The target is the NTP pyrophosphohydrolase MazG putative catalytic core domain-containing protein from Lacticaseibacillus paracasei.

Target sequence: MNGKEFEALLDDVKNQLKTIRMYANTGDDGNAHGYEDDLYWFVMNAIREKNMTMEQAKQLINESFKARDIDFSHWYE

Starting nanobody (VHH), numbered sequentially along the chain: QVQLQESGGGLVQAGGSLRLSCAASGSSVVGQSITWYRQAPGKQREWVATMDIFGDTEYASSVEGRFTLSRDNAKNTVYLQMNSLKPEDTAVYYCNLERRSAEYWGQGTQVTVSS

The two are predicted to dock like this:
Amino acid sequence: MNGKEFEALLDDVKNQLKTIRMYANTGDDGNAHGYEDDLYWFVMNAIREKNMTMEQAKQLINESFKARDIDFSHWYE
Amino acid sequence: QVQLQESGGGLVQAGGSLRLSCAASGSSVVGQSITWYRQAPGKQREWVATMDIFGDTEYASSVEGRFTLSRDNAKNTVYLQMNSLKPEDTAVYYCNLERRSAEYWGQGTQVTVSS
Repeated sequence: MNGKEFEALLDDVKNQLKTIRMYANTGDDGNAHGYEDDLYWFVMNAIREKNMTMEQAKQLINESFKARDIDFSHWYE
Repeated sequence: QVQLQESGGGLVQAGGSLRLSCAASGSSVVGQSITWYRQAPGKQREWVATMDIFGDTEYASSVEGRFTLSRDNAKNTVYLQMNSLKPEDTAVYYCNLERRSAEYWGQGTQVTVSS
């Protein structure tokens, strides 16, 4: 996958992380968790449907896993 | 919950331009599939254009080259730029957001193109 196309995907992951952080910061853990699930779905479909290298795929996964460090309940309740 | 609000419709002369907006709340427009449909009175709803989850765009043949999708992430909004409008483009335009198989619809915005 060329660098410009990959950078656009990476930027989309970063924007989704911003959304998750916003809802976590307001105490809306339900939406934060829902957007976290959306983010993992986005990354899995990007790897399945786009022609990227293993290094690009690992970078996309690693960026998305920053959601695990955001302070909110990561379990449905 | 997820809500979509269309705006930017109106009355325009043939050959003119309009920009429709689909503003989302309760869901990001980034990483989701956004589709515009239109429905003229007494007709079936017609697919117009889709921005897929990656931001890639596809258009119905009747509007390709005249209509353009774009996205403003900061405003959580998808736009449909409609150029070279024709009377047959007259319809209510609906925004649809698909999120992991759930669909959400706006109430629509009227576009009327006069001769």

All structures and effects described here are computed predictions, and none has been confirmed by experiment.

## Mutant 1: I53Y

I53Y puts a tyrosine in the binder's CDR2, where isoleucine rests against target F42. Engineered into the starting design, the mutation is predicted to loosen binding. The mutant cannot be placed reliably on the target, so a poor fit of the rigid ring is only a possible explanation. The starting design remains the current lead.

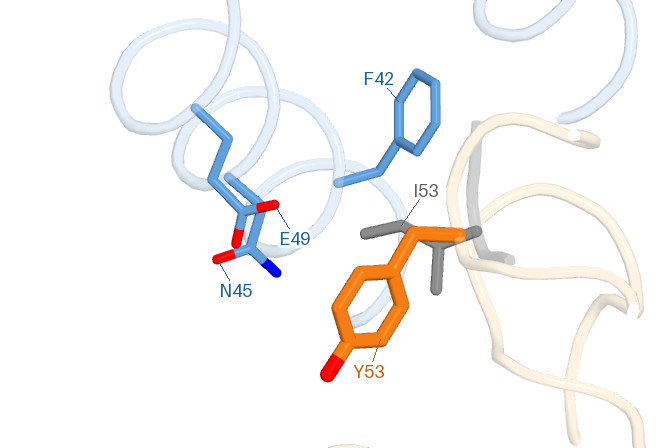
I53Y, with the old side chain in gray, the new one in orange and target F42, N45 and E49 in blue. Each close-up shows one of several predicted models, with close polar atoms joined by dashes; the text goes by what most predictions agree on, which may be fewer bonds.

## Mutant 2: S28E

S28E replaces a CDR1 serine that makes a backbone hydrogen bond to target Y35. Predicted binding after S28E is about the same. The glutamate lies against target T19 and Y35, but binder S27 loses its hydrogen bond to Y35, and binder V30 and R71 both lose contact with target D12. Gains and losses may cancel, and the mutation is not kept.

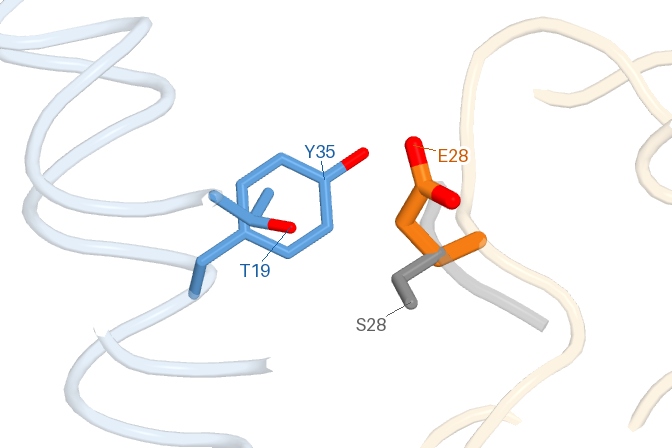
S28E beside target T19 and Y35.

## Mutant 3: I53F

Consider I53F, which swaps the isoleucine touching target F42 for phenylalanine and is expected to worsen binding. No trustworthy complex emerges. Phenylalanine lacks tyrosine's hydroxyl yet also falls short, which suggests that the ring itself is the difficulty. The current lead keeps I53.

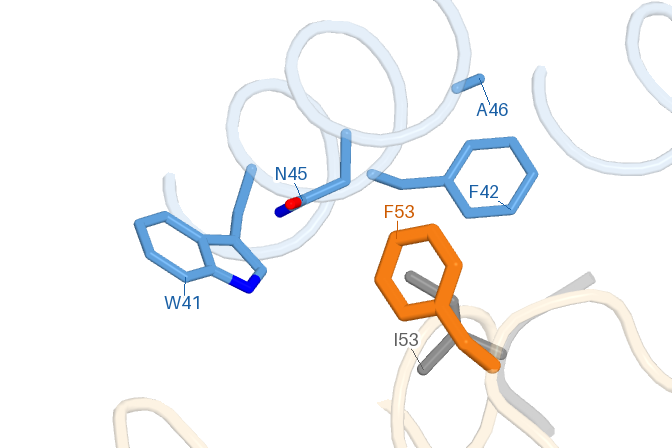
I53F with target W41, F42, N45 and A46.

## Mutant 4: S28L

S28L gives a hydrophobic side chain to the binder position whose backbone bonds to target Y35. Predicted affinity after S28L stands above that of the current lead. Leucine settles against target Q16, T19 and Y35, while the hydrogen bonds from binder S27 to Y35 and from binder Q32 to target D38 disappear. The added nonpolar packing probably outweighs those losses. S28L is carried forward.

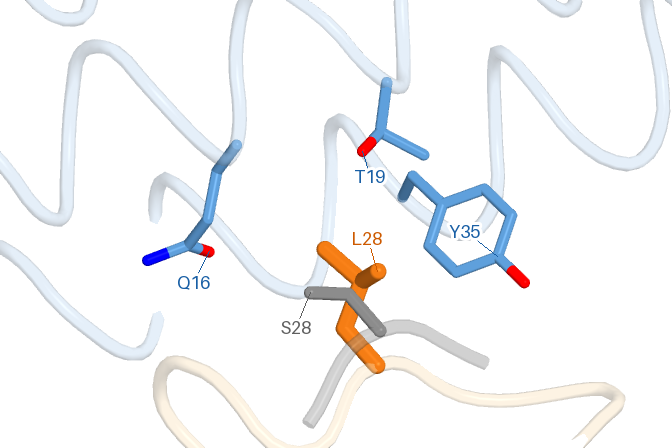
S28L among target Q16, T19 and Y35.

## Mutant 5: R100Y

R100Y removes a CDR3 arginine that forms a salt bridge with target D38 and leans on target W41. Here is what it does in the model: it lowers affinity sharply. The bound arrangement becomes uncertain. Tyrosine could in principle lie against a tryptophan, but it has no positive charge to offer D38, and that is the likely cost. R100 stays.

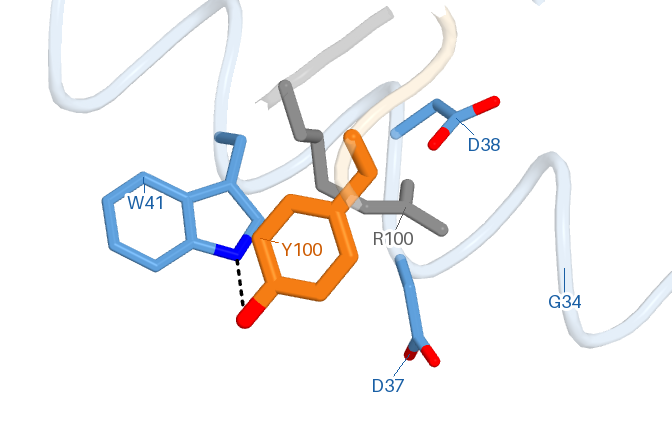
R100Y near target G34, D37, D38 and W41.

## Mutant 6: L28W

L28W enlarges the binder side chain that meets target Q16, T19 and Y35. Following L28W, the nanobody is predicted to bind more weakly. There is no dependable placement from which to read contacts, but the broad, flat indole may fit this helical surface less well than leucine does. The current lead retains L28.

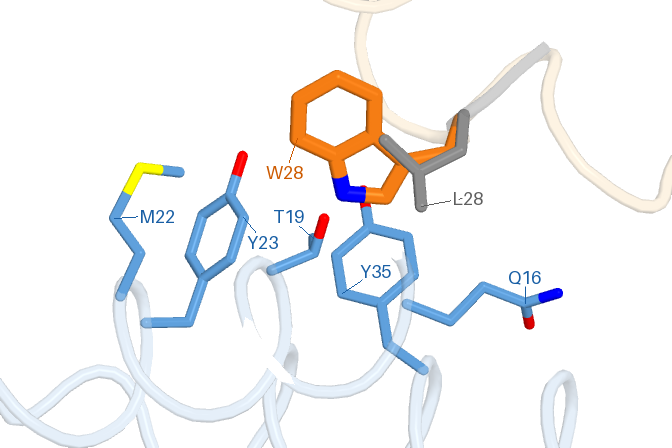
L28W with target Q16, T19, M22, Y23 and Y35.

## Mutant 7: I53M

I53M substitutes methionine for the CDR2 isoleucine, which in the current lead touches target W41 and N45. Engineered into that design, the mutation greatly tightens predicted binding. Methionine lies against target F42 and N45. Its unbranched, flexible chain can plausibly follow the helix surface more closely than a branched residue or a stiff ring. The current lead becomes S28L/I53M.

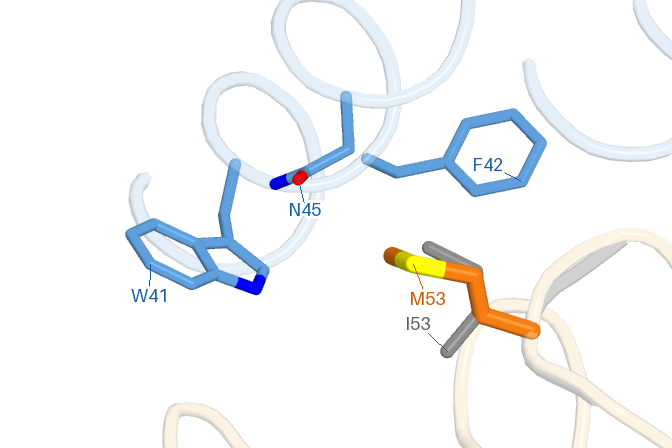
I53M beside target W41, F42 and N45.

## Mutant 8: R99L

R99L replaces a CDR3 arginine that both rests on target D38 and forms a salt bridge with it. Modelled binding after R99L is much weaker, and the mutant finds no convincing position on the target. Leucine cannot pair with a carboxylate, and the neighbouring binder R100 apparently cannot compensate. The mutation is dropped.

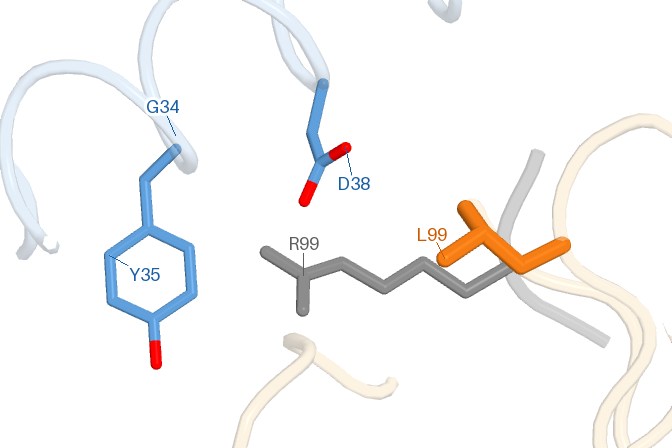
R99L near target G34, Y35 and D38.

## Mutant 9: M53L

M53L puts a shorter, branched side chain where the binder's methionine meets target F42 and N45. This mutation tends to worsen binding in the prediction. Leucine touches the same residues, so the contacts alone do not explain the drop. Methionine's reach and flexibility may give a closer fit, and M53 stays.

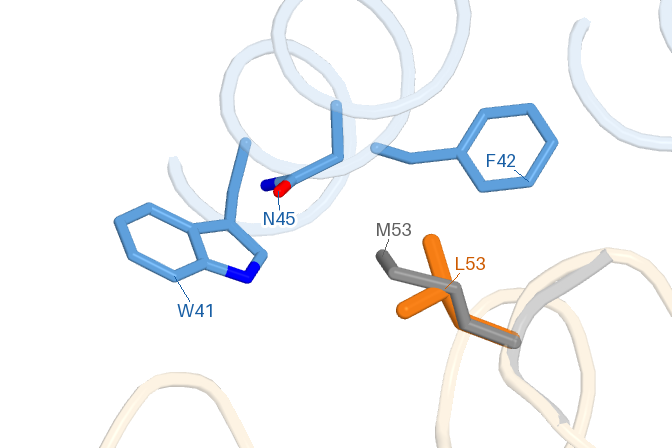
M53L with target W41, F42 and N45.

## Mutant 10: R99T

R99T exchanges the binder arginine paired with target D38 for a small polar residue. Computed affinity after R99T stands below that of the current lead. Threonine makes no consistent contact with the target. Together with R99L, this suggests that the position needs length and positive charge, which neither replacement supplies. R99 is retained.

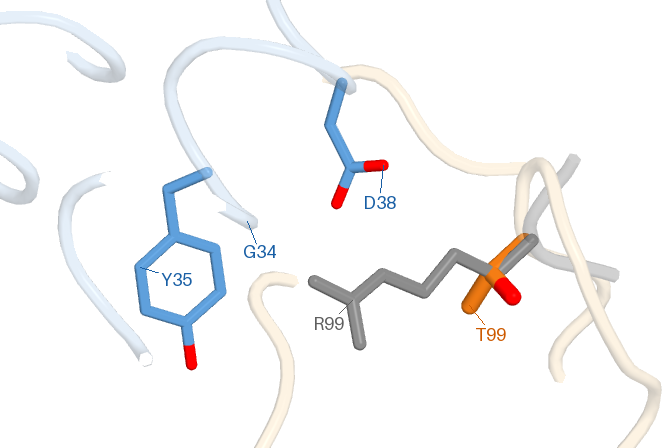
R99T alongside target G34, Y35 and D38.

## Mutant 11: F54I

F54I removes the CDR2 ring that sits among target L9, F42, N45, A46, E49 and K50. The predicted effect on this binder is a large fall in affinity. Isoleucine keeps F42, A46, E49 and K50 but misses L9 and N45. Packing is also lost between binder M53 and target F42, binder R99 and target D38, and binder R100 and target W41. The ring therefore seems to help seat both CDR2 and CDR3, and F54 stays.

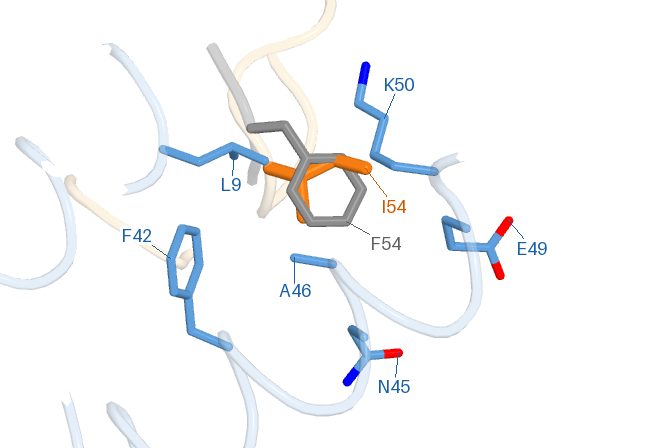
F54I among target L9, F42, N45, A46, E49 and K50.

## Mutant 12: G26S

G26S adds a small side chain to a CDR1 glycine whose backbone hydrogen-bonds to target Y35. Following G26S, the nanobody is expected to bind more weakly. Serine keeps that bond, leaving the result unexplained by contacts. The loop may favor a backbone shape that glycine adopts more easily. The current lead is unchanged.

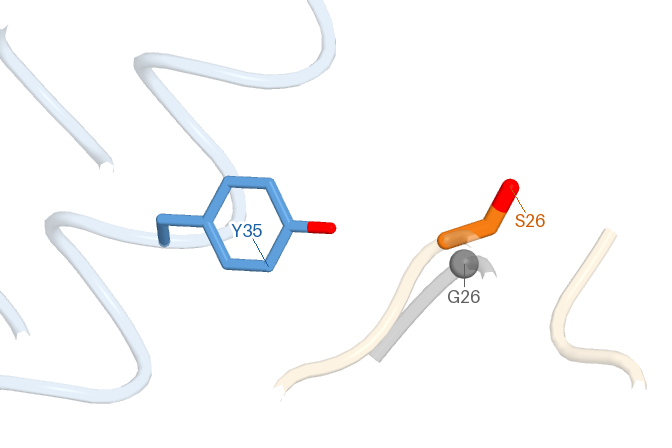
G26S next to target Y35.

## Mutant 13: D56N

D56N neutralizes the CDR2 aspartate that forms a salt bridge with K50, in a loop of the target. Engineered into the current lead, it loosens modelled binding. Asparagine only grazes K50, and binder G26 loses its hydrogen bond to target Y35. Because asparagine is close to aspartate in size, the missing charge is the likeliest cause. D56 is kept.

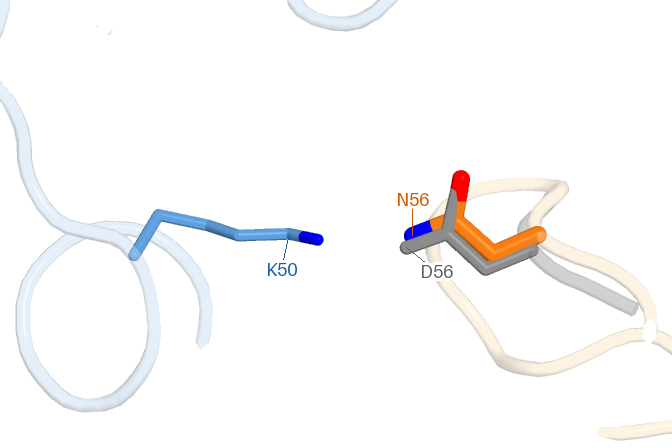
D56N beside target K50.

## Mutant 14: S27Y

S27Y places a large aromatic residue at a CDR1 serine that makes only glancing contact with target Y35. Predicted binding after S27Y is far weaker. The complex is too uncertain to interpret, though the ring may crowd the interface or reshape the loop. A light contact need not mean there is room to grow. The serine remains.

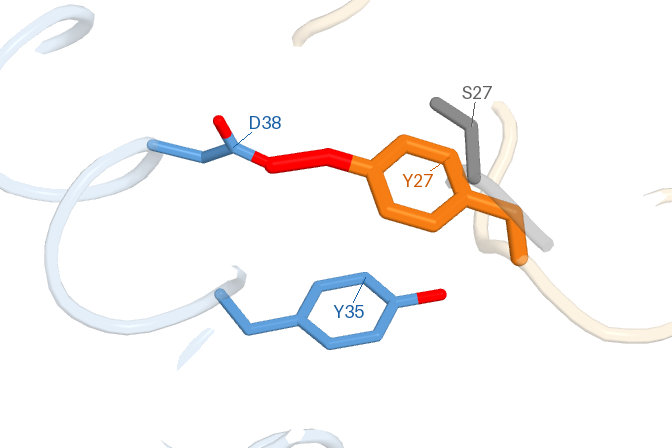
S27Y near target Y35 and D38.

## Mutant 15: L28F

Consider L28F, which puts a ring where the binder's leucine touches target Q16, T19 and Y35, and is predicted to worsen binding greatly. Phenylalanine meets the same residues, so the contacts give no clear cause. Taken with L28W, the result suggests that this patch accommodates a compact aliphatic shape better than an aromatic one. L28 stays.

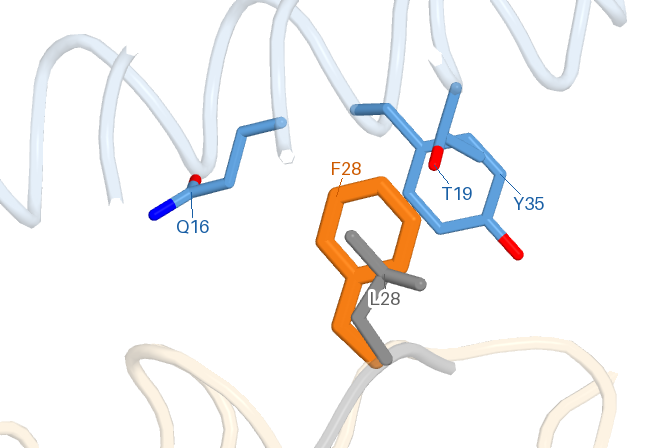
L28F with target Q16, T19 and Y35.

## Mutant 16: D56A

D56A trims away the binder carboxylate that pairs with target K50. Expected affinity after D56A stands below that of the current lead. Alanine has no lasting contact with the target. As with asparagine, loss of the salt bridge probably accounts for the decline, and the mutation is set aside.

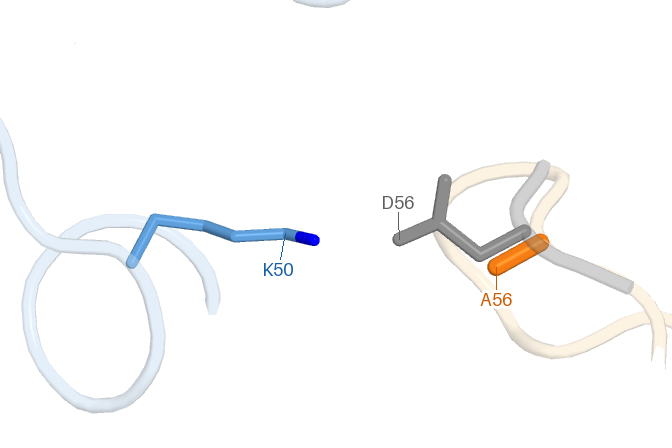
D56A alongside target K50.

## Mutant 17: G31N

G31N adds an amide side chain to a CDR1 glycine that only brushes target Q16 and F42. Here is what it does to this binder: it raises predicted affinity. Asparagine hydrogen-bonds to target D12 and Q16 and rests against Q16 and F42, probably filling unused space with a group suited to its polar neighbours.

Other contacts shift too. Binder Q32 regains its hydrogen bond to target D38, and binder R100 now touches target D37. The backbone bond to target Y35 passes from binder G26 to L28, which gives up its packing against target Q16 and T19. G31N joins the current lead.

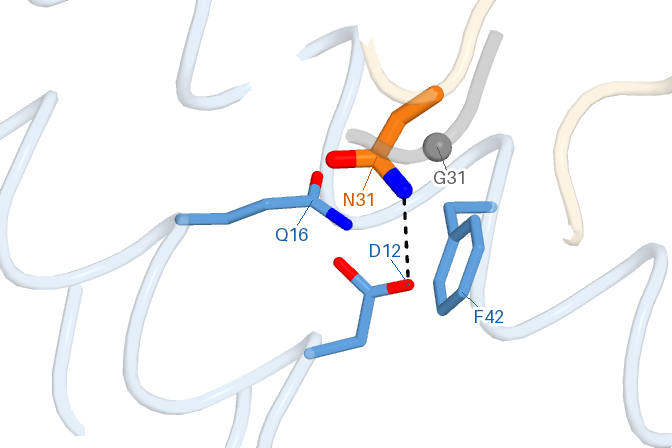
G31N among target D12, Q16 and F42.

## Mutant 18: D56E

D56E lengthens the acidic binder side chain paired with target K50. Following D56E, the nanobody is predicted to bind about as strongly as before. Glutamate preserves the salt bridge. Set beside the asparagine and alanine mutants, this implies that charge matters more here than exact length. The current lead keeps D56.

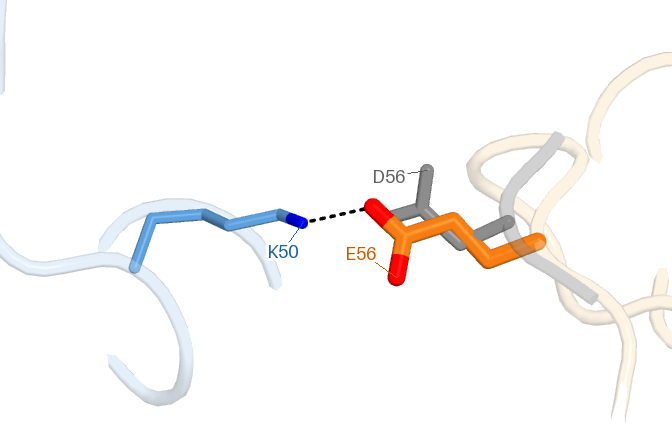
D56E next to target K50.

## Mutant 19: F54R

F54R introduces a positive charge where the binder's ring now contacts target L9, F42, N45, A46 and K50. Engineered into the current lead, it greatly loosens computed binding. No credible bound arrangement results. Arginine would bring charge into a largely nonpolar site and close to target K50, and like isoleucine it probably cannot reproduce the ring's fit. F54 is retained.

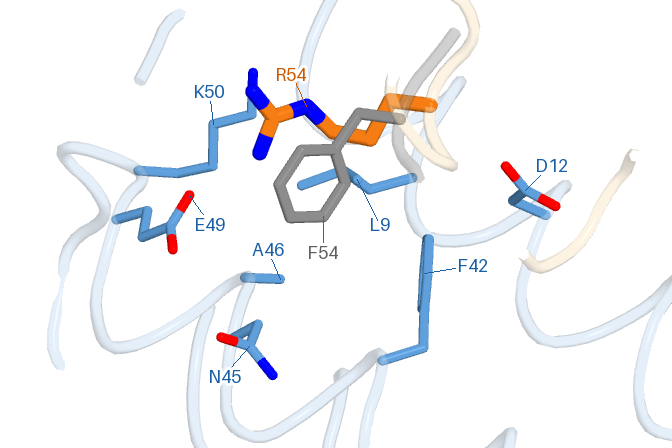
F54R laid onto the earlier design's pose, with target L9, D12, F42, N45, A46, E49 and K50.

## What the predictions favor

The best design overall is S28L/G31N/I53M. Its predicted binding is far stronger than that of the starting nanobody, and its interface is modelled with moderate confidence.

Final sequence: QVQLQESGGGLVQAGGSLRLSCAASGSLVVNQSITWYRQAPGKQREWVATMDMFGDTEYASSVEGRFTLSRDNAKNTVYLQMNSLKPEDTAVYYCNLERRSAEYWGQGTQVTVSS

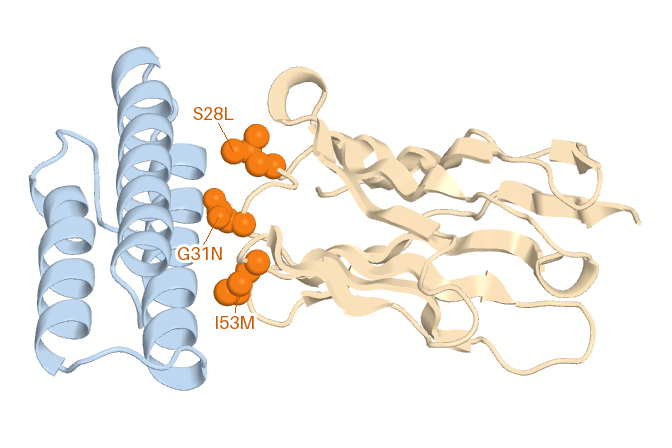
The whole final complex, with the target in pale blue, the binder in pale orange and the side chains that differ from the start as orange spheres.

In CDR2, the predictions favor hydrophobic packing along the target helix that carries F42, N45 and A46. Binder position 54 does best with phenylalanine, and position 53 with flexible methionine rather than a branched or aromatic residue. Position 56 needs an acid, either aspartate or glutamate, to pair with target K50.

In CDR3, they favor arginine at both 99 and 100, each forming a salt bridge with target D38, with R100 also lying against target D37 and W41 and bonding to the backbone of target G34.

In CDR1, they favor leucine at 28 against target Y35 and asparagine at 31 for hydrogen bonds to target D12 and Q16, with glycine left at 26 and serine at 27.

The changes to avoid, on these predictions, are aromatic rings at binder positions 27, 28 and 53, loss of charge at 56, 99 or 100, and an aliphatic or basic replacement for F54.